# An antibody Fv against a Lachnospiraceae acylphosphatase

The target was an acylphosphatase from Lachnospiraceae.

Target sequence: MTIRRYYKVYGEVQAVGFRHFSKVVADEYHLTGYVRNEYDGSVTIEVQGEEDIVRNFLEEVEKVSYHIEISRFSWENLAICSQETSFSIL

Starting Fv, with VH and VL each numbered sequentially: VH: EVQLVESGPSLVKPSQTLSLTCSVTGDSITRSVGNWIRKFPGNKLEFMGYISNSGRILYKPSLKSRISITRDTSKNQYFLQLNSVTAEDTATYYCARPDPNNIPLLSTPAYWGQGTSVTVSS VL: DIQMTQTTSSLSASLGDGITISCRASQDILIFLNWYQQKPDGTVKLLIYYASRLHSGVPSRFSGSGSGTDYSLTISNLEQEDIATYFCQQFYNKILTFGGGTKLEIK

This is the structural model for those sequences.
């Protein structure tokens, strides 16, 4: 089942390759969406694709990087964007 | 431009503690993870553990009971301590780190020292 | 731990030949795989990262391929300087593991 999820992620998440590793993981799992650094030091992600992978997305990204440390996050399910074909770093 | 140099004793007696130093030049050790890796006779490589840029430590589980990895950021050095050594700990010991300026390679130990040979023998 | 297997421990070839070294992971590691060269003097250099991307300064006669559990390093137009042992290494998780190595000799 395809779902779309918003994540807001806090911790050691900027300048640690988080956006890069999010892109690599998303592309390998054929997910779409985007990742963006925020001015408050957090990272915003919208990710869409297979439900099990989307639900585990942050864990999948964190495990491949020594430098990423997620201290907390929040999430919300969103409506599907059927026109989206890629995962973008914003 | 980043260079790592391992140093320490070349001969250690069984049951003693092996202590090694990795001296880093060309960049601060606080900008990246530091890995310890060893190569056994026969060319097999083993990851031993790391200390992260924030000071978090991870050890290979089989070594956890007798390994210690630390650092001194003011000296720009990593340290390895391996307790209760046996002849099976005879190896060449390396420190290795990513290039922190290359985002795609942040999880890849691209820079290795030349290694230091350690023999554990009576 | 994820086991990395290089079934060929040594390989002999002539200058100018092409060779392929295989590496198999005990589970899917996506593309989180590196290849390293260790020269006879002990020097270790990164060749390939993310299974197929050439590290800066590595000659284009080196290439990597593969995904999932099966990966390959190809060296074309072998040169004397390519005498070395080649290792694959996974970084799918934080406990890094290496293949057993493949020693290349030029005959």
């Amino acid at each position: 089942m395809t779902i779309r999820r918003y994540y807001k992620v806090y911790g050691e998440v900027q300048a640690v390759g988080f956006r890069h590793f999010s892109k690599v993981v998303a592309d390998e799992y054929h997910l779409t969406g985007y990742v963006r650094n925020e001015y408050d030091g957090s990272v915003t992600i919208e990710v869409q694709g297979e439900e099990d992978i989307v639900r585990n997305f942050l864990e999948e990204v964190e495990k491949v990087s020594y430098h990423i440390e997620i201290s907390r996050f929040s999430w919300e399910n969103l409506a599907i964007c059927s026109q989206e074909t890629s995962f973008s770093i914003l | 431009e980043v260079q790592l140099v391992e140093s320490g004793p070349s001969l250690v007696k069984p049951s003693q503690t092996l202590s090694l130093t990795c001296s880093v030049t060309g960049d601060s050790i606080t900008r990246s993870v530091g890995n310890w890796i060893r190569k056994f006779p026969g060319n097999k490589l083993e990851f031993m553990g790391y200390i992260s840029n924030s000071g978090r430590i991870l050890y290979k589980p089989s070594l956890k009971s007798r390994i210690s990895i630390t650092r001194d950021t003011s000296k720009n050095q990593y340290f390895l301590q391996l307790n209760s050594v046996t002849a099976e700990d005879t190896a060449t010991y390396y420190c290795a780190r990513p290039d922190p300026n290359n985002i795609p390679l942040l999880s890849t130990p691209a820079y290795w020292g030349q290694g230091t040979s350690v023999t554990v023998s009576s | 731990d994820i086991q990395m297997t290089q079934t060929t421990s040594s390989l002999s070839a002539s200058l100018g030949d092409g060779i392929t070294i295989s590496c198999r992971a005990s589970q899917d590691i996506l593309i989180f795989l590196n290849w390293y060269q260790q020269k006879p003097d002990g020097t270790v250099k990164l060749l390939i990262y993310y299974a197929s991307r050439l590290h800066s300064g590595v000659p284009s006669r080196f290439s990597g391929s593969g995904s999932g559990t099966d990966y390959s390093l190809t060296i074309s137009n072998l040169e004397q300087e390519d005498i070395a042992t080649y290792f694959c290494q996974q970084f799918y998780n934080k406990i890094l593991t290496f293949g057993g190595g493949t020693k290349l000799e030029i005959k």

All structures and binding effects described here came from computation rather than measurement.

## The contacts around target Y66

With VH N35R, VH P104Y, VL Y50P and VL Y92F in place, predicted binding was far weaker than for the starting design. The original side chains had all met the target: VH N35 hydrogen-bonded to target Y66, VH P104 lay against target H20, and the VL tyrosines hydrogen-bonded to target H20 and K63. The mutant could not be docked reliably, so no single substitution could be blamed.

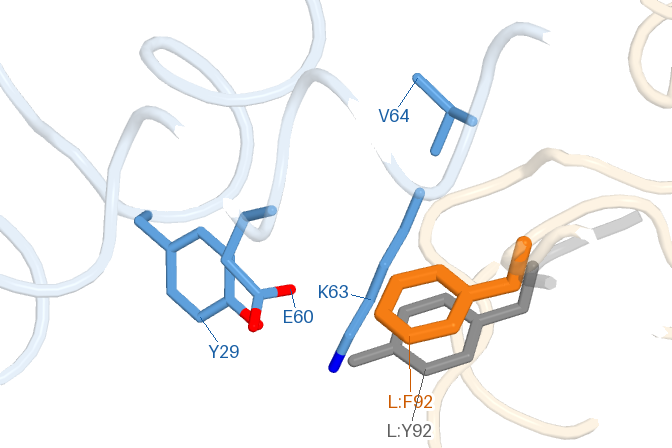
VL Y92F near target Y29, E60, K63 and V64, with the old side chain gray, the new one orange and target residues blue. Here and below, any dashes link polar atoms that lie close in one sampled model; some don't hold up in repeat predictions, and the text doesn't count them.

VH Y50V on the target was a probable improvement. Like the tyrosine, valine rested against target Y66. VH N35 lost its hydrogen bond to that residue, but VH S52 and R56 now touched it, and VH V33 reached target H67. The smaller side chain perhaps let its neighbors close around the target loop. This mutant became the running best.

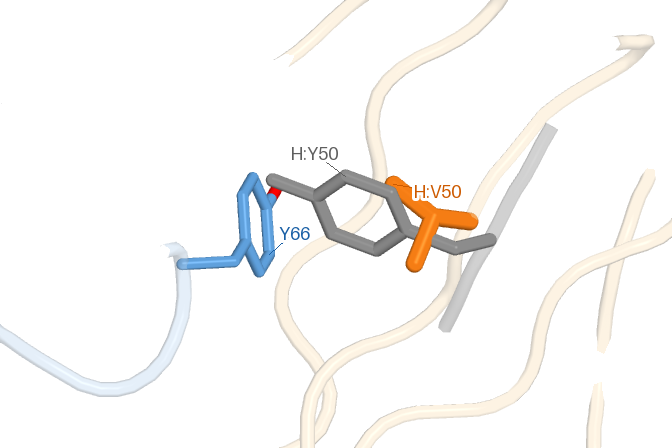
VH Y50V beside target Y66.

Versus the running best, the mutant with VH L106N, VH S107R and VL K94Q was probably a far weaker binder. VH L106 had covered target V16 and H67, VH S107 had hydrogen-bonded to the backbone of target V64, and VL K94 had leaned on target Y66. No trustworthy complex emerged. Lost hydrophobic contact and crowding by arginine were both plausible causes.

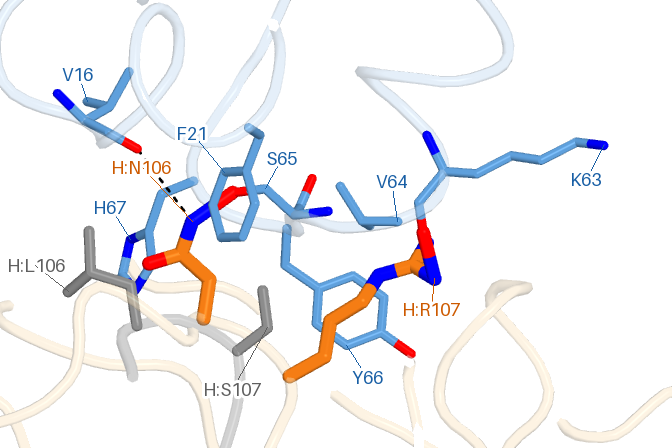
VH L106N and S107R near target V16, F21 and K63 through H67.

For VH S52N, VH L58V, VL Y92R and VL L96Q, the binding outlook was likely positive. VH N52 kept serine's contact with target Y66 and added hydrogen bonds to its backbone and to target E69, while VH V58 preserved leucine's contact with Y66. VL Q96 hydrogen-bonded to target Y66, where leucine had made no lasting contact.

VL R92 replaced tyrosine's hydrogen bond to target E60 with a salt bridge and a bond to its backbone, though it sat near the like charge of target K63. The added polar pairings may together have outweighed that repulsion. All four substitutions were carried forward.

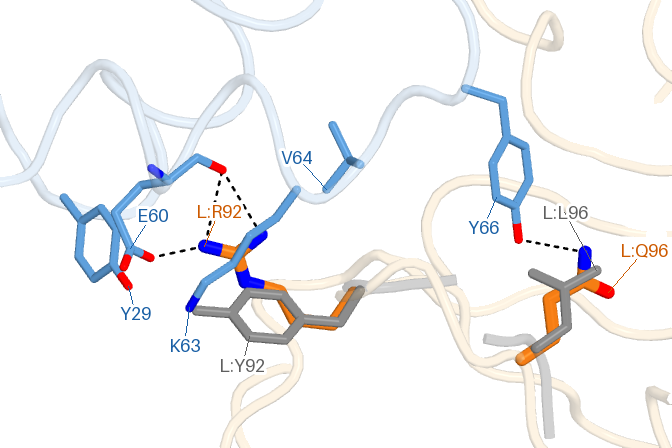
VL Y92R and L96Q with target Y29, E60, K63, V64 and Y66.

## The helical face and CDR-H3

With VH V33A, VL L30R, VL I31E and VL Y50Q in place, binding was predicted to be far weaker than for the running best. VH A33 touched target Y66 instead of H67. VL R30 kept leucine's contact with target Y29 but not E28, and VL Q50 kept target V24 but lost H20. VL E31 put a negative charge beside target E28, where isoleucine had rested, so repulsion may have contributed.

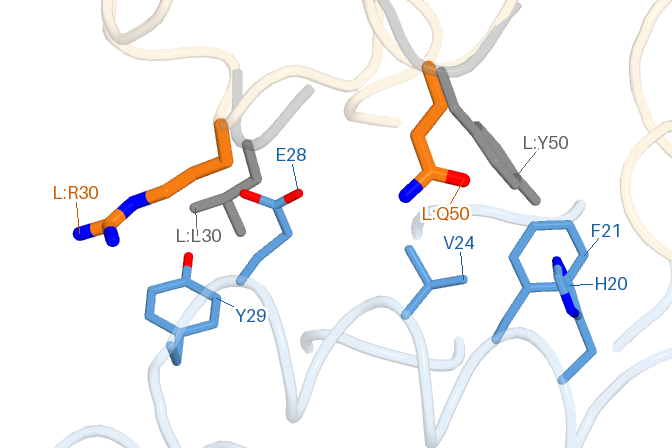
VL Y50Q and L30R with target H20, F21, V24, E28 and Y29.

VH I103Y, VH P104T and VL F32W together were a probable large impairment. Isoleucine and proline had both sat against target H20, which their replacements only grazed, and VL Y50 lost its hold on that histidine too. VL W32 met the same target valines as phenylalanine had, V24, V25 and V64. Loosening around H20 was one reasonable explanation.

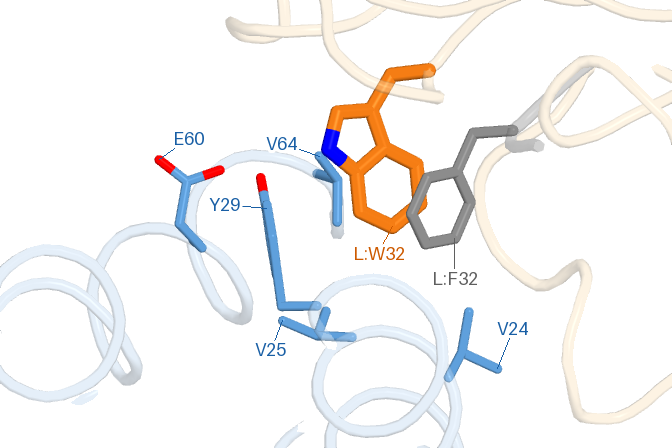
VL F32W with target V24, V25, Y29, E60 and V64.

Versus the running best, the mutant with VH S54G, VH L106Q and VL Y50T was probably the weaker binder. VH Q106 improved on leucine's light contacts, meeting target V16 and hydrogen-bonding to the backbone of G17. However, VH G54 gave up a marginal contact with target E69, and VL T50 reached neither target H20 nor V24. Those losses may have outweighed the gain.

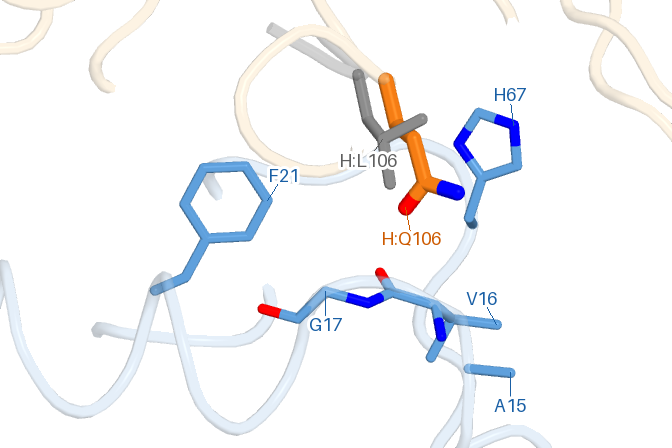
VH L106Q with target A15, V16, G17, F21 and H67.

The binding outlook for VL L30V, I31K, F91I and Q96V was likely strongly negative. VL L30 and I31 had covered target E28, the leucine also reaching Y29, and VL F91 had brushed target V64. Valine could not supply the hydrogen bond from VL Q96 to target Y66. Lysine might have paired with target E28, but the modelled complex was too uncertain to tell.

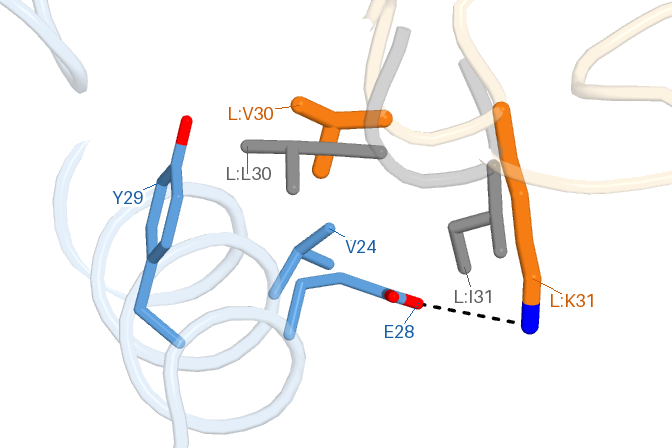
VL L30V and I31K near target V24, E28 and Y29.

With VH N52S, VH V58L, VH S107N and VL R92Y in place, computed binding was weaker than for the running best. VH N107 extended serine's hydrogen bonding from target V64 to S65 and Y66, and VH L58 still touched Y66. The other reversions removed contacts: VH S52 let go of target Y66 and E69, and VL Y92 traded the salt bridge for hydrogen bonds to target E60 and K63. This suggested that VH N52, VL R92 or both were useful.

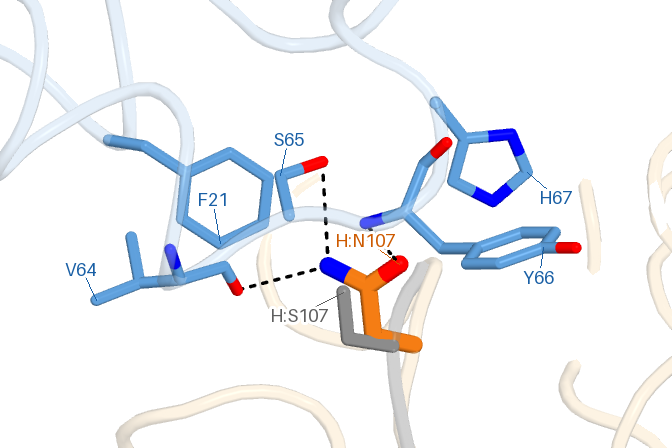
VH S107N with target F21 and V64 through H67.

VH R56V, VH P104L, VH S107V and VL N93D on the target were a probable wash. VH V56 lost the salt bridge to target E69, while VH V107 exchanged a hydrogen bond to the target backbone for contact with F21, S65 and Y66. VH L104 stayed against target H20, and VL D93 remained peripheral, near target K63. Gains and losses perhaps cancelled, and the running best was retained.

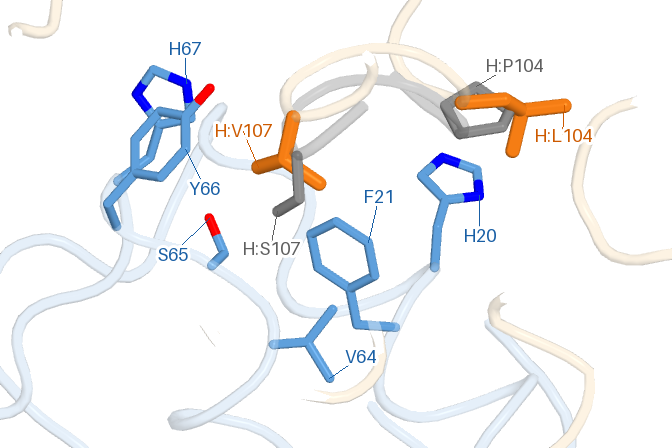
VH S107V and P104L with target H20, F21 and V64 through H67.

Versus the running best, the VH L106Y mutant was probably the weaker binder. Tyrosine pressed against target V16, F21 and H67, which leucine had only skimmed. The contacts did not explain the decline, a reminder that more contact need not mean a better fit.

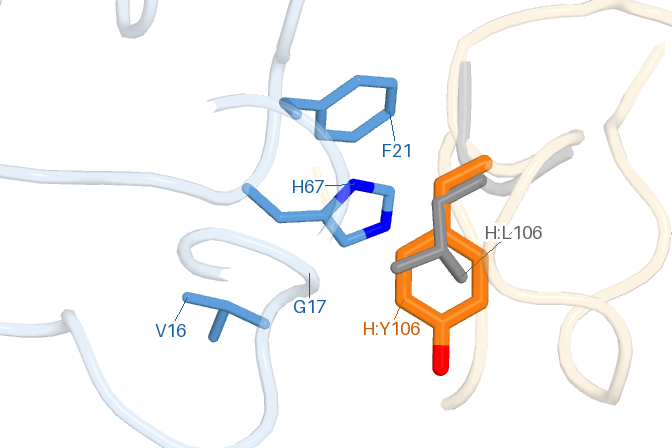
VH L106Y with target V16, G17, F21 and H67.

For VH P98A, VH P104D and VL Y50M, the binding outlook was likely positive. VH D104 hydrogen-bonded to target H20, where proline had merely rested. VL M50 gave up tyrosine's hold on that histidine but kept target V24. VH position 98 made no lasting contact either way.

Nearby, VH L106 gained a backbone hydrogen bond to target H67, and VH S107 shifted its bond from the backbone of target V64 to that of Y66. Aspartate suits a histidine partner and may have taken over the tyrosine's role. This mutant became the running best.

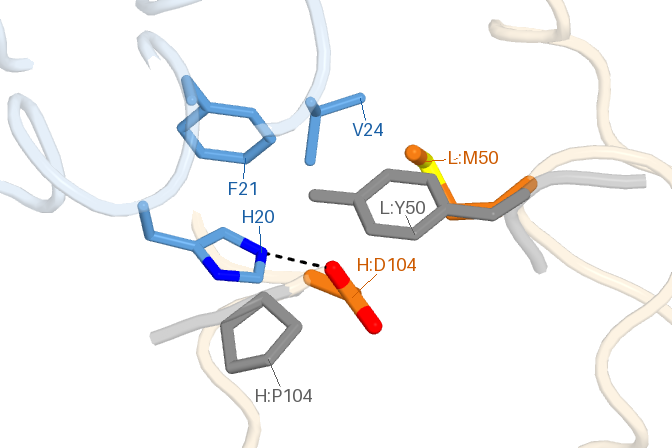
VL Y50M and VH P104D with target H20, F21 and V24.

## The rim and the central contacts

With VL H55E in place, predicted binding was about the same as for the running best, which was kept. Neither side chain made steady contact with the target, consistent with the lack of effect.

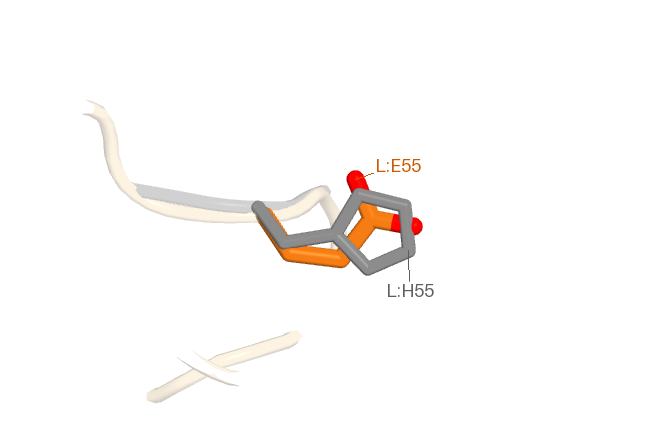
VL H55E, with no target residue close enough to be drawn.

VH S32D, VL R53K, VL H55E and VL F91M on the target were a probable improvement. The first three positions lay off the target before and after. VL M91 touched target V64 and Y66 more lightly than phenylalanine had, while VH N53 gained contact with target H67. The contacts offered no clear explanation, and VL H55E alone had appeared neutral. All four were carried forward.

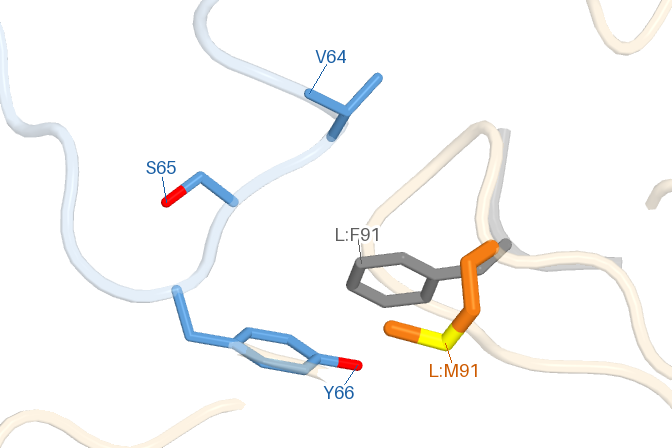
VL F91M with target V64, S65 and Y66.

Versus the running best, the mutant with VH V50L, VH N52D, VH I103M and VL M50S was probably a far weaker binder. VH L50 still met target Y66, and VH M103 still met target G17 and H20. But VH D52 lost asparagine's hydrogen bond to the backbone of target Y66, VL S50 fell short of target V24, and VH V33 left the target loop. Aspartate cannot normally donate a side-chain hydrogen bond, which may explain part of the loss.

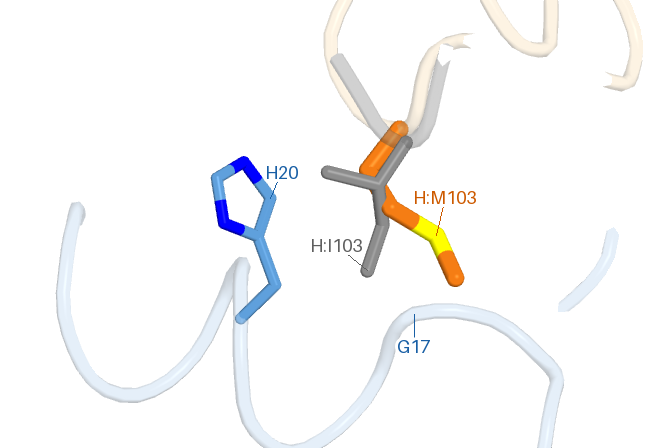
VH I103M with target G17 and H20.

The binding outlook for VH S107A, VL M91F and VL R92Y was likely strongly negative. VH A107 still touched target Y66 but lacked the hydroxyl that had bonded to its backbone, and VL F91 only grazed target V64. VL Y92 hydrogen-bonded to target Y29, E60 and K63 but forfeited the salt bridge. The lost polar pairings plausibly mattered more than the new ones.

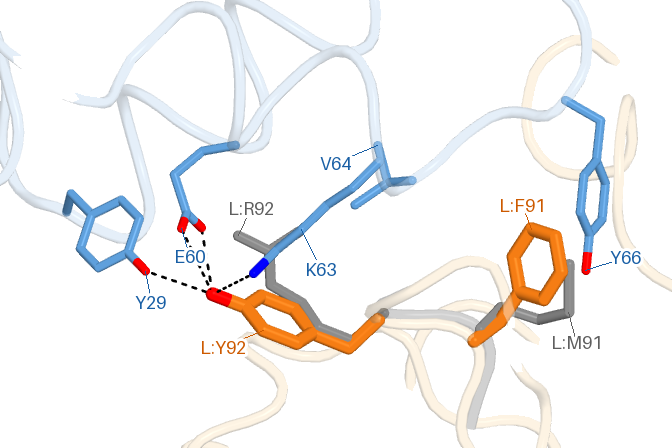
VL R92Y and M91F with target Y29, E60, K63, V64 and Y66.

## What the target wants from a binder

The best design was the mutant that introduced VH S32D with VL R53K, H55E and F91M. It had a confidently modelled interface and was predicted to bind far better than the start.

Final sequence: VH: EVQLVESGPSLVKPSQTLSLTCSVTGDSITRDVGNWIRKFPGNKLEFMGVINNSGRIVYKPSLKSRISITRDTSKNQYFLQLNSVTAEDTATYYCARADPNNIDLLSTPAYWGQGTSVTVSS VL: DIQMTQTTSSLSASLGDGITISCRASQDILIFLNWYQQKPDGTVKLLIYMASKLESGVPSRFSGSGSGTDYSLTISNLEQEDIATYFCQQMRNKIQTFGGGTKLEIK

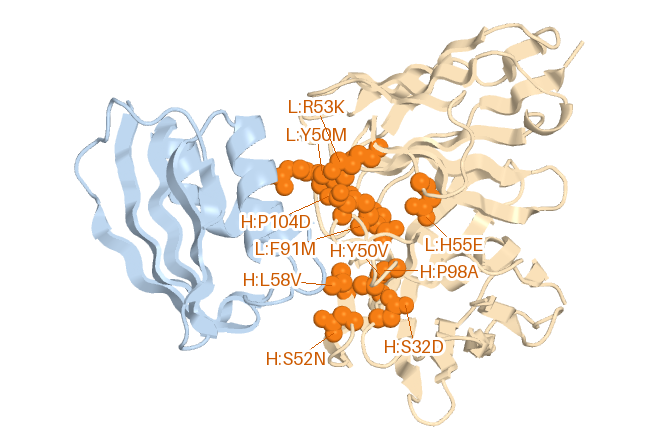
The final complex, with the target pale blue, the binder pale orange and side chains that differ from the start as orange spheres.

The predictions favored surrounding target Y66 and H67 with compact hydrophobic side chains at VH 33, 50 and 58, together with hydrogen-bond partners for Y66: VH N52, VH S107 and VL Q96. On the helical face they favored hydrophobic cover from VL L30, I31, F32 and M50, with VH I103 and D104 at target H20. Arginine at VL 92 suited target E60, whereas the salt bridge from VH R56 to target E69 seemed replaceable.

They disfavored tyrosine at VH 50 and 106. Less certainly, since these changes came in groups, they argued against an acid beside target E28, short polar residues at VL 50, and giving up VH N52 or VL R92.